# Designing a minibinder against a Mesonia AhpC/TSA family protein

The target is an AhpC/TSA family protein from Mesonia.

Target sequence: MRYLFIISFFLTACYSITAQNEVFKTNIQLIELEELKEEIFESEKEYKIAFIFNQFCPASRDIFPDLDKLYKNSIQKNFELFIISETKEKNKEDLKDHLFYYGYEEPFYILKDKPLLGFLKKTIQSICEGCDFKEMGYSSFIIFNKNNEVVVQTNYNHTEEELVSILEKYMQ

Starting minibinder: MSNLEYLETYTNKDDDRVDLYRDPDTGDLYADAEAPDGESATLKKDGDDFVVMPDGAPEYEDADDDELLERFEEYAQ

Computed backbone of the complex, before any changes:
Amino acid sequence: MRYLFIISFFLTACYSITAQNEVFKTNIQLIELEELKEEIFESEKEYKIAFIFNQFCPASRDIFPDLDKLYKNSIQKNFELFIISETKEKNKEDLKDHLFYYGYEEPFYILKDKPLLGFLKKTIQSICEGCDFKEMGYSSFIIFNKNNEVVVQTNYNHTEEELVSILEKYMQ
Amino acid sequence: MSNLEYLETYTNKDDDRVDLYRDPDTGDLYADAEAPDGESATLKKDGDDFVVMPDGAPEYEDADDDELLERFEEYAQ
Repeated sequence: MRYLFIISFFLTACYSITAQNEVFKTNIQLIELEELKEEIFESEKEYKIAFIFNQFCPASRDIFPDLDKLYKNSIQKNFELFIISETKEKNKEDLKDHLFYYGYEEPFYILKDKPLLGFLKKTIQSICEGCDFKEMGYSSFIIFNKNNEVVVQTNYNHTEEELVSILEKYMQ
Repeated sequence: MSNLEYLETYTNKDDDRVDLYRDPDTGDLYADAEAPDGESATLKKDGDDFVVMPDGAPEYEDADDDELLERFEEYAQ
């Protein structure tokens, strides 16, 4: 059974490389803004949660562990989580290290062809025409119900405790 | 800013006006970008990337614009 031992050894080495690549592949997806909008609106989950993340924003860094914990503790998964990063496509390796630290396994989106100006404004307006982007910032959540109606729009004045309390209601 | 050499103006995929300049003293490359709604920024070439200048530095607008980067590389000496 020499081929089985060689294949097993090779698979072990590939598994180590694949595990690193799998974290990269499963956690970061490059997507166009219109495609992201379609994915959110086509989701048949009871709730769809869009989160605008920036790893250099203290508010984003502070809420992300709580979000990850809520996700991992959720039993029903009555929601779909759409985390959208401002991170440059070329800098996705730095984002990967952050996601690896938490072992985050869900898709994490980087927008292809980001607008040169007004990322927050254009992203929020695209996925949520009625949202008040001026009161929203990084670490903002938009929660849609099954019919794509906005049921929650957070703002920059929400405390971390308030954000967690909101998320607990929708991440069952 | 006062002695910058004008290089080129183009309209990008988002209909922003982008004006390119070179500092003849340092060789540094700059872009003044203005969106149709009046939102604007000055960008400086920084290696094979760019940064928002200078009062925009606290803004972590992590734009990735291949068209701008290609033009910066074309004008780099």

All structures here are computed rather than measured, as is every judgment of whether a mutation strengthens, weakens or preserves binding.

## The binder's strands and the end of its helix

The first design carries p.Asn12Ser + p.Leu43Lys and ranks lower than the start. Both positions lie in binder strands facing target Leu116, which Asn12 only grazes and Leu43 rests against. The mutant has no reliable modelled placement. A charge beside an oily leucine is a plausible cause, although the two mutations are not separated.

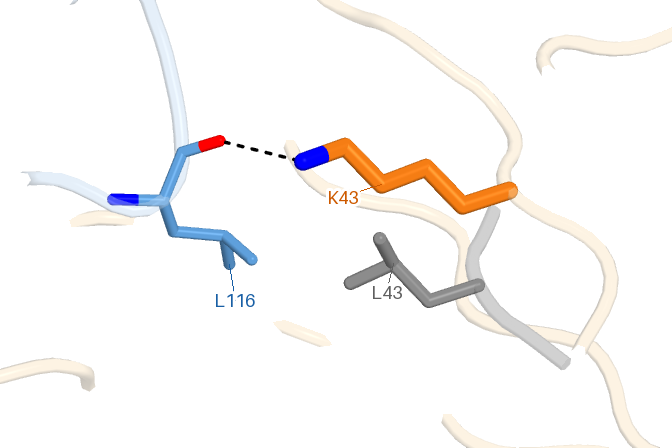
Binder p.Leu43Lys beside target Leu116, with the old side chain gray, the new one orange and the target blue. These views use one predicted model apiece and draw its polar contacts as dashes; only those that persist from model to model count as bonds in the text.

With p.Asp14Arg + p.Asp62Glu, predicted affinity is essentially unchanged, and the start remains the running best. In a binder loop, Arg14 keeps the contact with target Pro115, adding a salt bridge to Asp113 and a hydrogen bond to the Lys114 backbone. In the helix, Glu62 gains hydrogen bonds to target Gln55 and Asn91 but gives up aspartate's salt bridge to Lys88 and its backbone bonds to Glu86 and Lys114. Gains and losses may cancel.

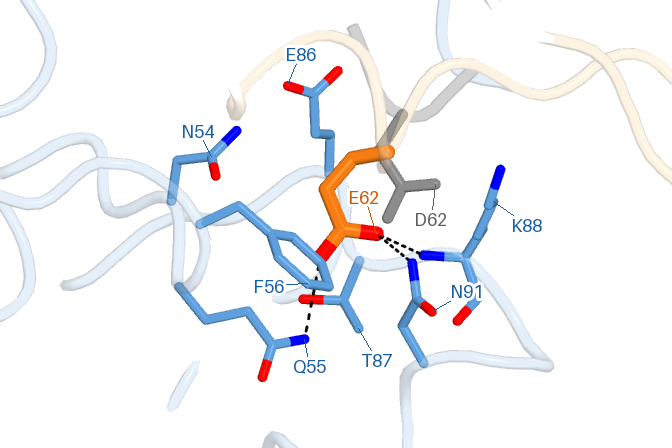
Binder p.Asp62Glu among target Gln55, Phe56, Glu86, Lys88 and Asn91.

Predicted binding is far weaker than the start's for p.Glu39Phe + p.Phe50Leu. Of these strand residues, Glu39 originally skims target Leu117, Gly118 and Lys121, while Phe50 lies against Leu116. The model cannot place the mutant with confidence. Shrinking the ring beside Leu116 or removing an acid near a lysine could each contribute.

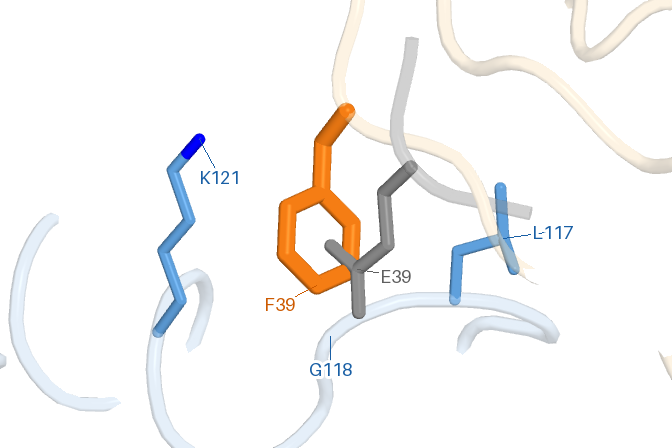
Binder p.Glu39Phe near target Leu117, Gly118 and Lys121.

The design with p.Ser40Ile + p.Asp64Arg is less likely to bind than the start, by the model. Binder Ser40, in a strand, lightly touches target Leu117, and loop residue Asp64 sits against target Lys88. No dependable complex emerges for the mutant, so repulsion between arginine and lysine is only a possible explanation.

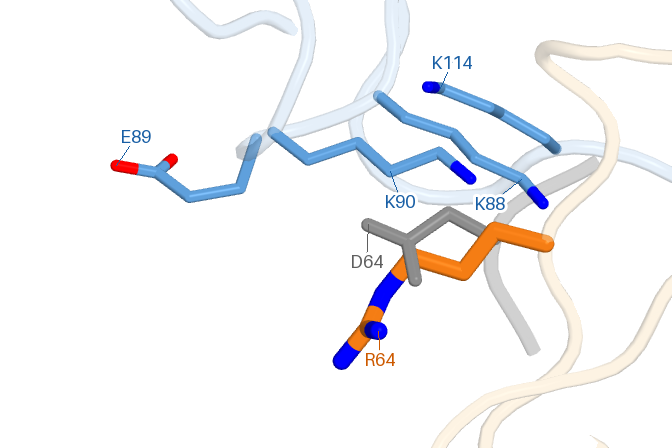
Binder p.Asp64Arg with target Lys88, Glu89, Lys90 and Lys114.

Next comes p.Glu61Phe + p.Asp64Tyr, and predicted affinity increases. In the binder helix, Glu61 has only marginal contacts, whereas Phe61 settles against target Leu116. Tyr64 touches target Lys88 more lightly than aspartate does. Elsewhere, binder Ala35 reaches target Leu117 and binder Asp49 reaches target Lys90. Covering leucine with a nonpolar ring may explain the gain, but neither mutation is tested alone. Both carry forward in the new running best.

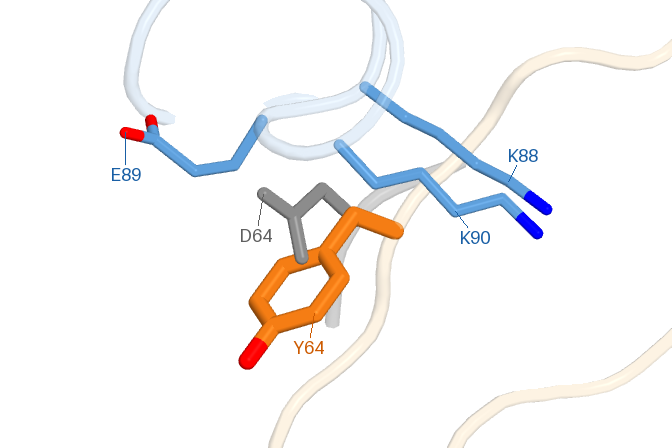
Binder p.Asp64Tyr with target Lys88, Glu89 and Lys90.

## Around target Lys88 and Lys90

Against this running best, p.Asp49Gln + p.Asp62Ser ranks lower. Strand residue Asp49 forms salt bridges with target Lys88 and Lys90, while neutral glutamine makes no lasting contact. The shorter Ser62 still touches target Phe56 but loses aspartate's hydrogen bonds to Asn91 and the Lys88 backbone. Removing two acids probably spoils the match to this lysine-rich surface.

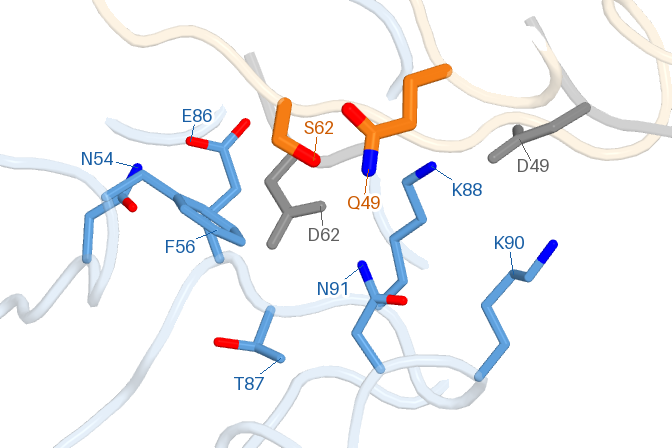
Binder p.Asp49Gln + p.Asp62Ser with target Phe56, Lys88, Lys90 and Asn91.

## The target's leucine loop and the interface rim

For p.Ala35Gly + p.Ser40Val, predicted affinity is far lower. Both strand positions face target Leu117, with Ala35 in firm contact and Ser40 at the fringe. The mutant's binding position is unresolved. Glycine removes the contacting methyl group and may loosen the strand, though valine could also be responsible.

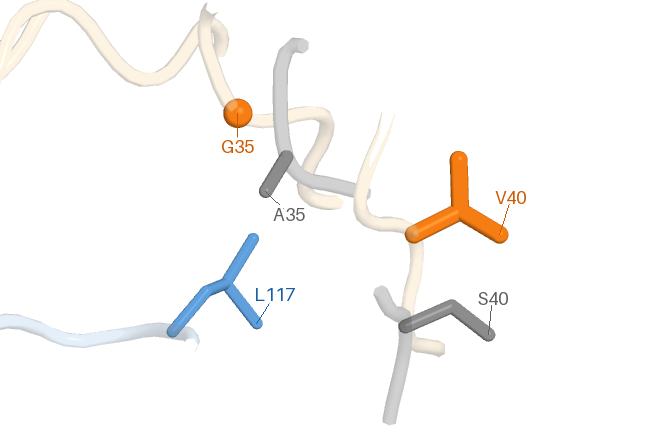
Binder p.Ala35Gly + p.Ser40Val beside target Leu117.

The single mutation p.Ala57Arg makes predicted binding weaker. Neither alanine nor arginine at this binder loop position holds a steady contact with the target. Binder Ala35 loses touch with target Leu117, suggesting an indirect shift, but the local contacts do not explain the result.

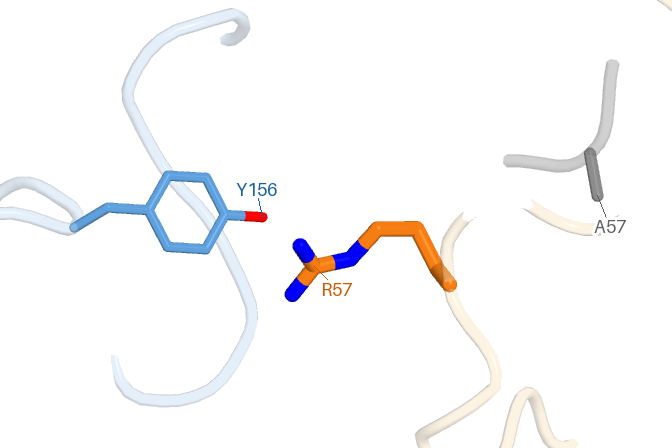
Binder p.Ala57Arg and target Tyr156, with the old binder laid onto the new pose.

With p.Asn12Met, the design ranks far lower. Strand residue Asn12 only brushes target Leu116, and with methionine the model finds no convincing arrangement of the partners. So light a contact does not explain so large a loss. A nearby leucine evidently does not guarantee that a hydrophobic replacement will help.

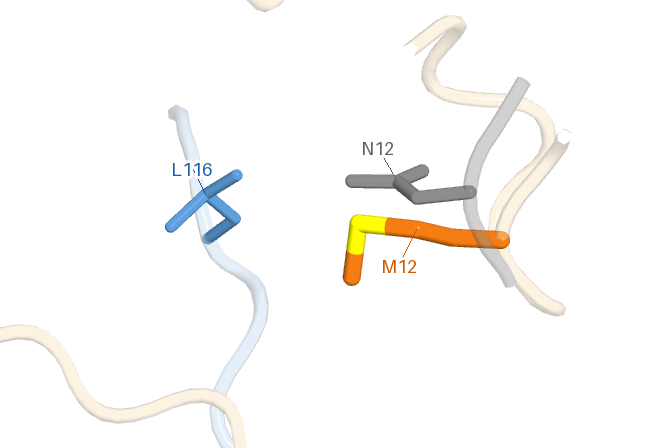
Binder p.Asn12Met beside target Leu116.

Introducing p.Leu43Phe makes predicted binding far stronger. From its strand, Leu43 contacts target Leu116, whereas the broader phenylalanine spans both Leu116 and Leu117, probably burying more nonpolar surface. The interface also adjusts: binder Asp16 meets target Leu117 and forms a salt bridge with Lys122, while binder Pro58 takes over from binder Tyr60 against target Phe56. This design becomes the running best, carrying Phe43, Phe61 and Tyr64.

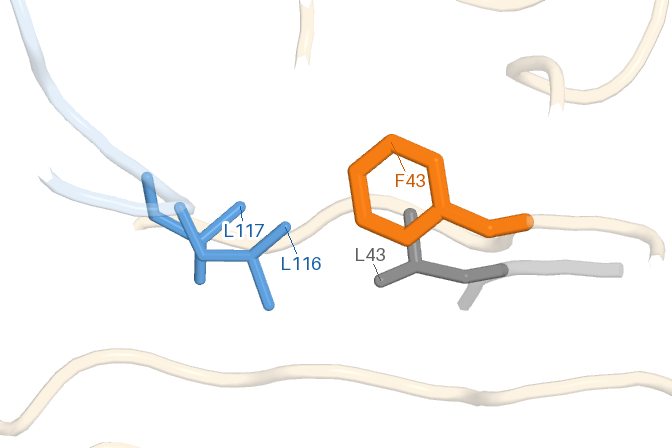
Binder p.Leu43Phe with target Leu116 and Leu117.

## The binder helix facing target Asn54, Phe56 and Tyr138

Predicted affinity decreases sharply with p.Glu39Asp + p.Glu59Arg. Strand residue Glu39 hydrogen-bonds to the backbone of target Gly118, a bond the shorter aspartate does not make. Helix residue Glu59 leans on target Tyr138 and bonds through its own backbone to Asn54, whereas arginine has no persistent partner. The salt bridge from binder Asp16 to target Lys122 also disappears. Either mutation could contribute.

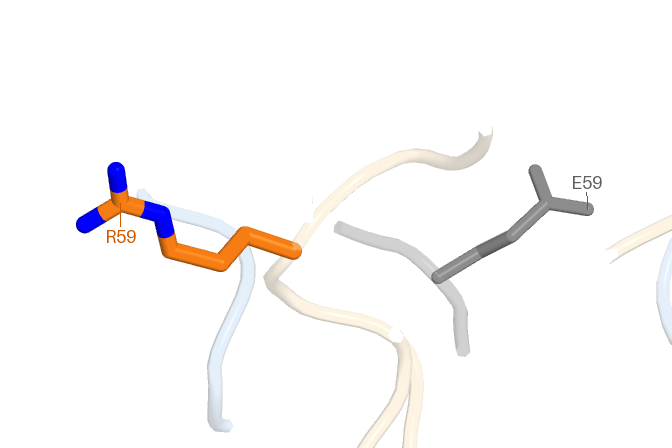
Binder p.Glu59Arg, with the old binder laid onto the new pose and no target residue close enough to draw.

The combination p.Glu59Arg + p.Phe61Glu ranks far below the running best. Arg59 only grazes target Glu86 and Tyr138, and the bond to Asn54 is gone. In the running best, binder Phe61 now lies against target Phe56 and makes backbone hydrogen bonds to Lys88 and Asn91. Glu61 keeps the Phe56 contact but loses those bonds, and a charged side chain is probably a poorer partner for the ring.

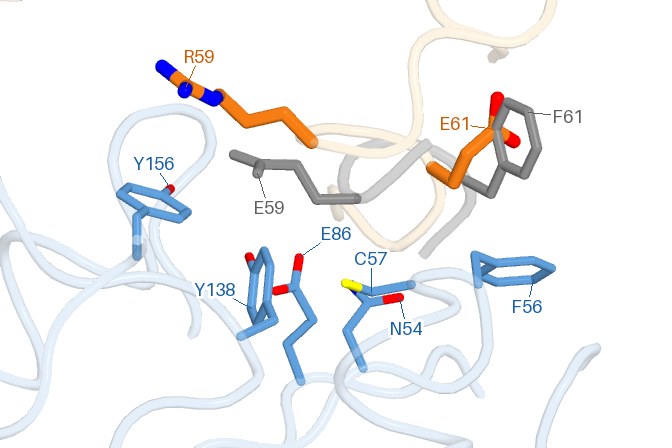
Binder p.Glu59Arg + p.Phe61Glu with target Asn54, Phe56, Glu86 and Tyr138.

On its own, p.Glu59Arg gives far lower predicted affinity. Arginine loses the backbone bond to target Asn54 and scarcely reaches Tyr138. Farther away, binder Asp16 and Ala35 let go of target Leu117, and the salt bridge to target Lys122 breaks. This mutation thus suffices for a large loss, perhaps because the longer, oppositely charged side chain changes how the whole binder sits. Its partners in the previous two designs are not necessarily harmless.

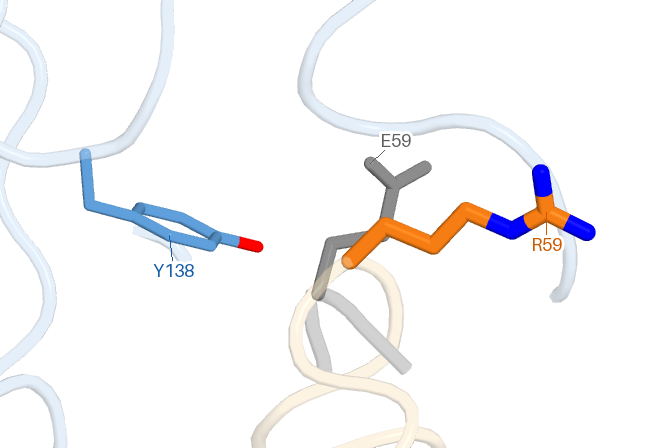
Binder p.Glu59Arg and target Tyr138, with the old binder laid onto the new pose.

Predicted binding holds about level with p.Glu34Gln + p.Asp62Asn, and neither mutation is kept. Strand position 34 skims target Leu117 with either side chain. Asn62 preserves aspartate's hydrogen bonds to target Asn91 and the Lys88 backbone and adds others to Asn54 and Gln55, while binder Asp16 slips off target Leu117. Shape and hydrogen bonding therefore seem more important than charge at position 62.

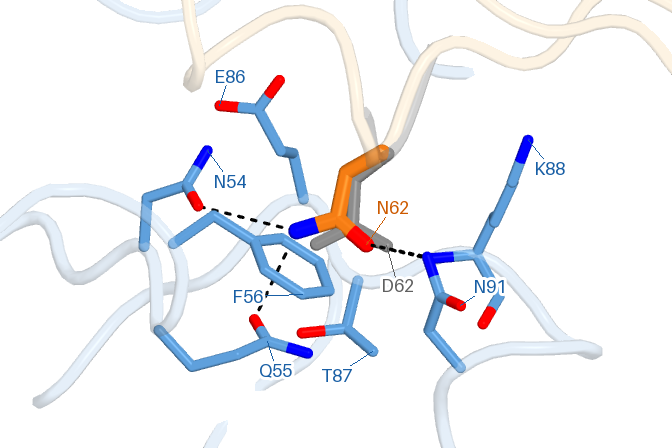
Binder p.Asp62Asn among target Asn54, Gln55, Phe56, Lys88 and Asn91.

By the model, p.Glu59Ile + p.Phe61Tyr is far less likely to bind. Ile59 retains neither of glutamate's links to target Asn54 and Tyr138. Tyr61 lies against target Glu86 and Tyr138 instead of Phe56, which binder Pro58 also leaves. The branched isoleucine, the added hydroxyl or both may displace the helix.

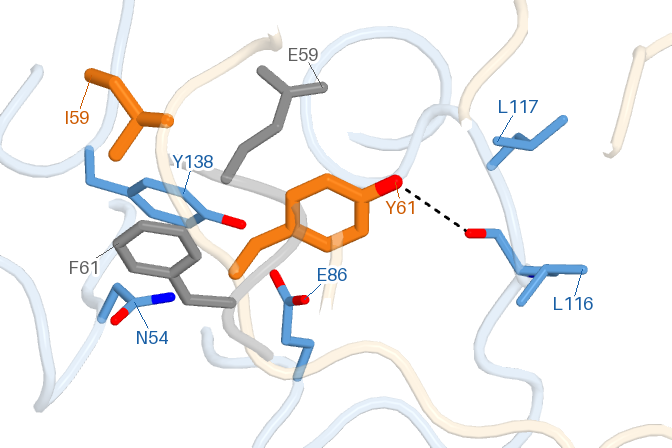
Binder p.Glu59Ile + p.Phe61Tyr with target Asn54, Glu86 and Tyr138, the old binder laid onto the new pose.

## Contacts with target Leu116, Phe56 and Lys88

With p.Phe43Tyr + p.Tyr64Asp, predicted binding is much weaker. Tyr43 still touches target Leu116 and gains a hydrogen bond to its backbone, but no longer covers Leu117. Loop residue Asp64 rests against target Lys88, as tyrosine does in the running best. Contacts with target Pro115, Phe56 and Tyr138 are lost elsewhere. A polar hydroxyl may suit the leucine pair poorly, although its effect is not isolated.

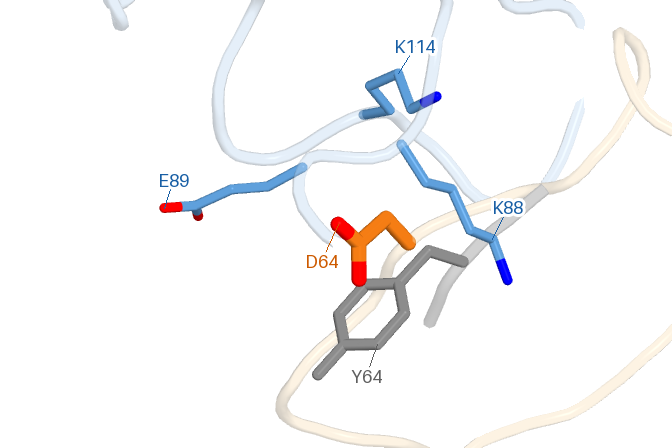
Binder p.Tyr64Asp with target Lys88, Glu89 and Lys114.

The helix mutations p.Pro58His + p.Asp62Tyr lower predicted affinity greatly. His58 gives up proline's contact with target Phe56 and only brushes Tyr138. Tyr62 meets target Asn54 and Phe56 and bonds to the Phe56 backbone, but lacks aspartate's bonds to Lys88 and Asn91. Binder Asp16 also loses its target partners. The larger side chains may not fit without moving the binder.

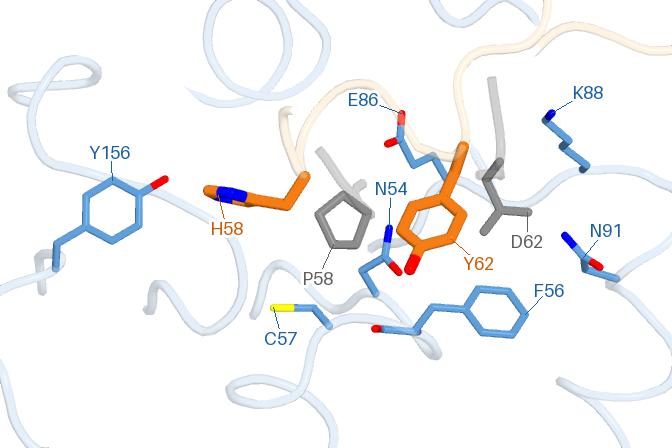
Binder p.Pro58His + p.Asp62Tyr with target Asn54, Phe56, Lys88 and Asn91.

The design carrying p.Tyr64Glu ranks lower than the running best. Like tyrosine, glutamate in this loop lies against target Lys88, and it adds a salt bridge to Lys114. However, binder Asp16 loses its bridge to target Lys122, and binder Glu59 its backbone bond to target Asn54. The new charge pair apparently does not repay these distant losses.

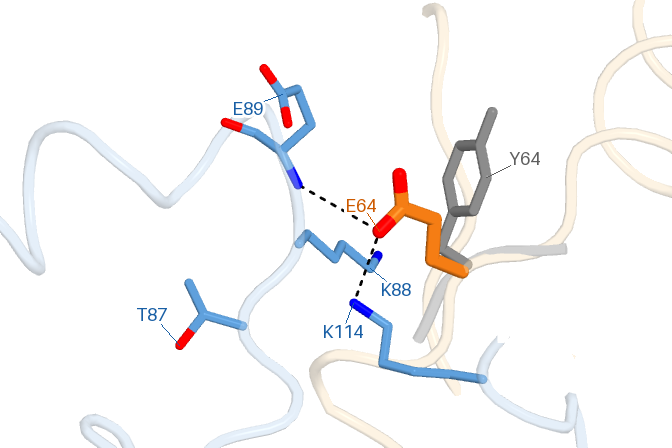
Binder p.Tyr64Glu with target Thr87, Lys88, Glu89 and Lys114.

## The whole interface

The best design overall carries p.Leu43Phe + p.Glu61Phe + p.Asp64Tyr. It ranks far higher than the start, and its interface is modelled with confidence.

Final sequence: MSNLEYLETYTNKDDDRVDLYRDPDTGDLYADAEAPDGESATFKKDGDDFVVMPDGAPEYFDAYDDELLERFEEYAQ

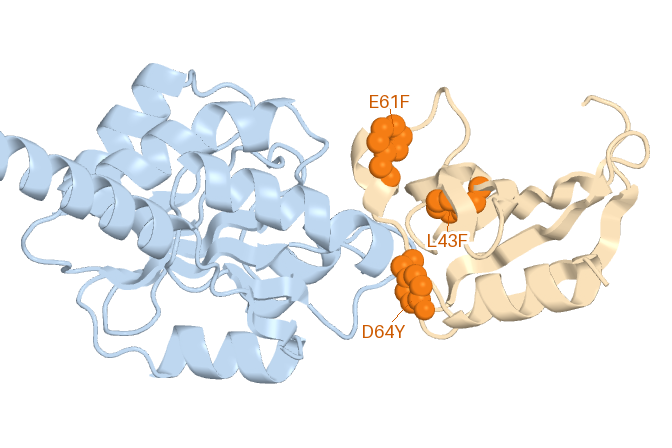
The final complex, with the target pale blue, the binder pale orange and side chains that differ from the start as orange spheres.

The predictions favor nonpolar cover for target Leu116 and Leu117. Phenylalanine at binder position 43 has the clearest support, being the one gain traced to a single mutation. Binder Ala33, Ala35 and Phe50 share this surface, though their individual contributions are untested.

Along the binder helix, the favored arrangement has Pro58 and Phe61 against target Phe56, and Glu59 beside target Asn54 and Tyr138. Position 62 appears to need a polar side chain that reaches target Asn91 and the Lys88 backbone. Aspartate, asparagine and glutamate all do so, whereas serine and tyrosine do not. At position 64, tyrosine is preferred to glutamate.

Around these contacts, binder acids meet target lysines: Asp16 pairs with Lys122, Asp37 with Lys121, and Asp49 with Lys88 and Lys90. The predictions argue directly against arginine at binder position 57 or 59 and methionine at 12. From paired mutations, and so less firmly, they also argue against lysine or tyrosine at 43, and against glutamate or tyrosine at 61. Throughout, they favor keeping both the strands and the helix seated over gaining one local bond at the expense of contacts elsewhere.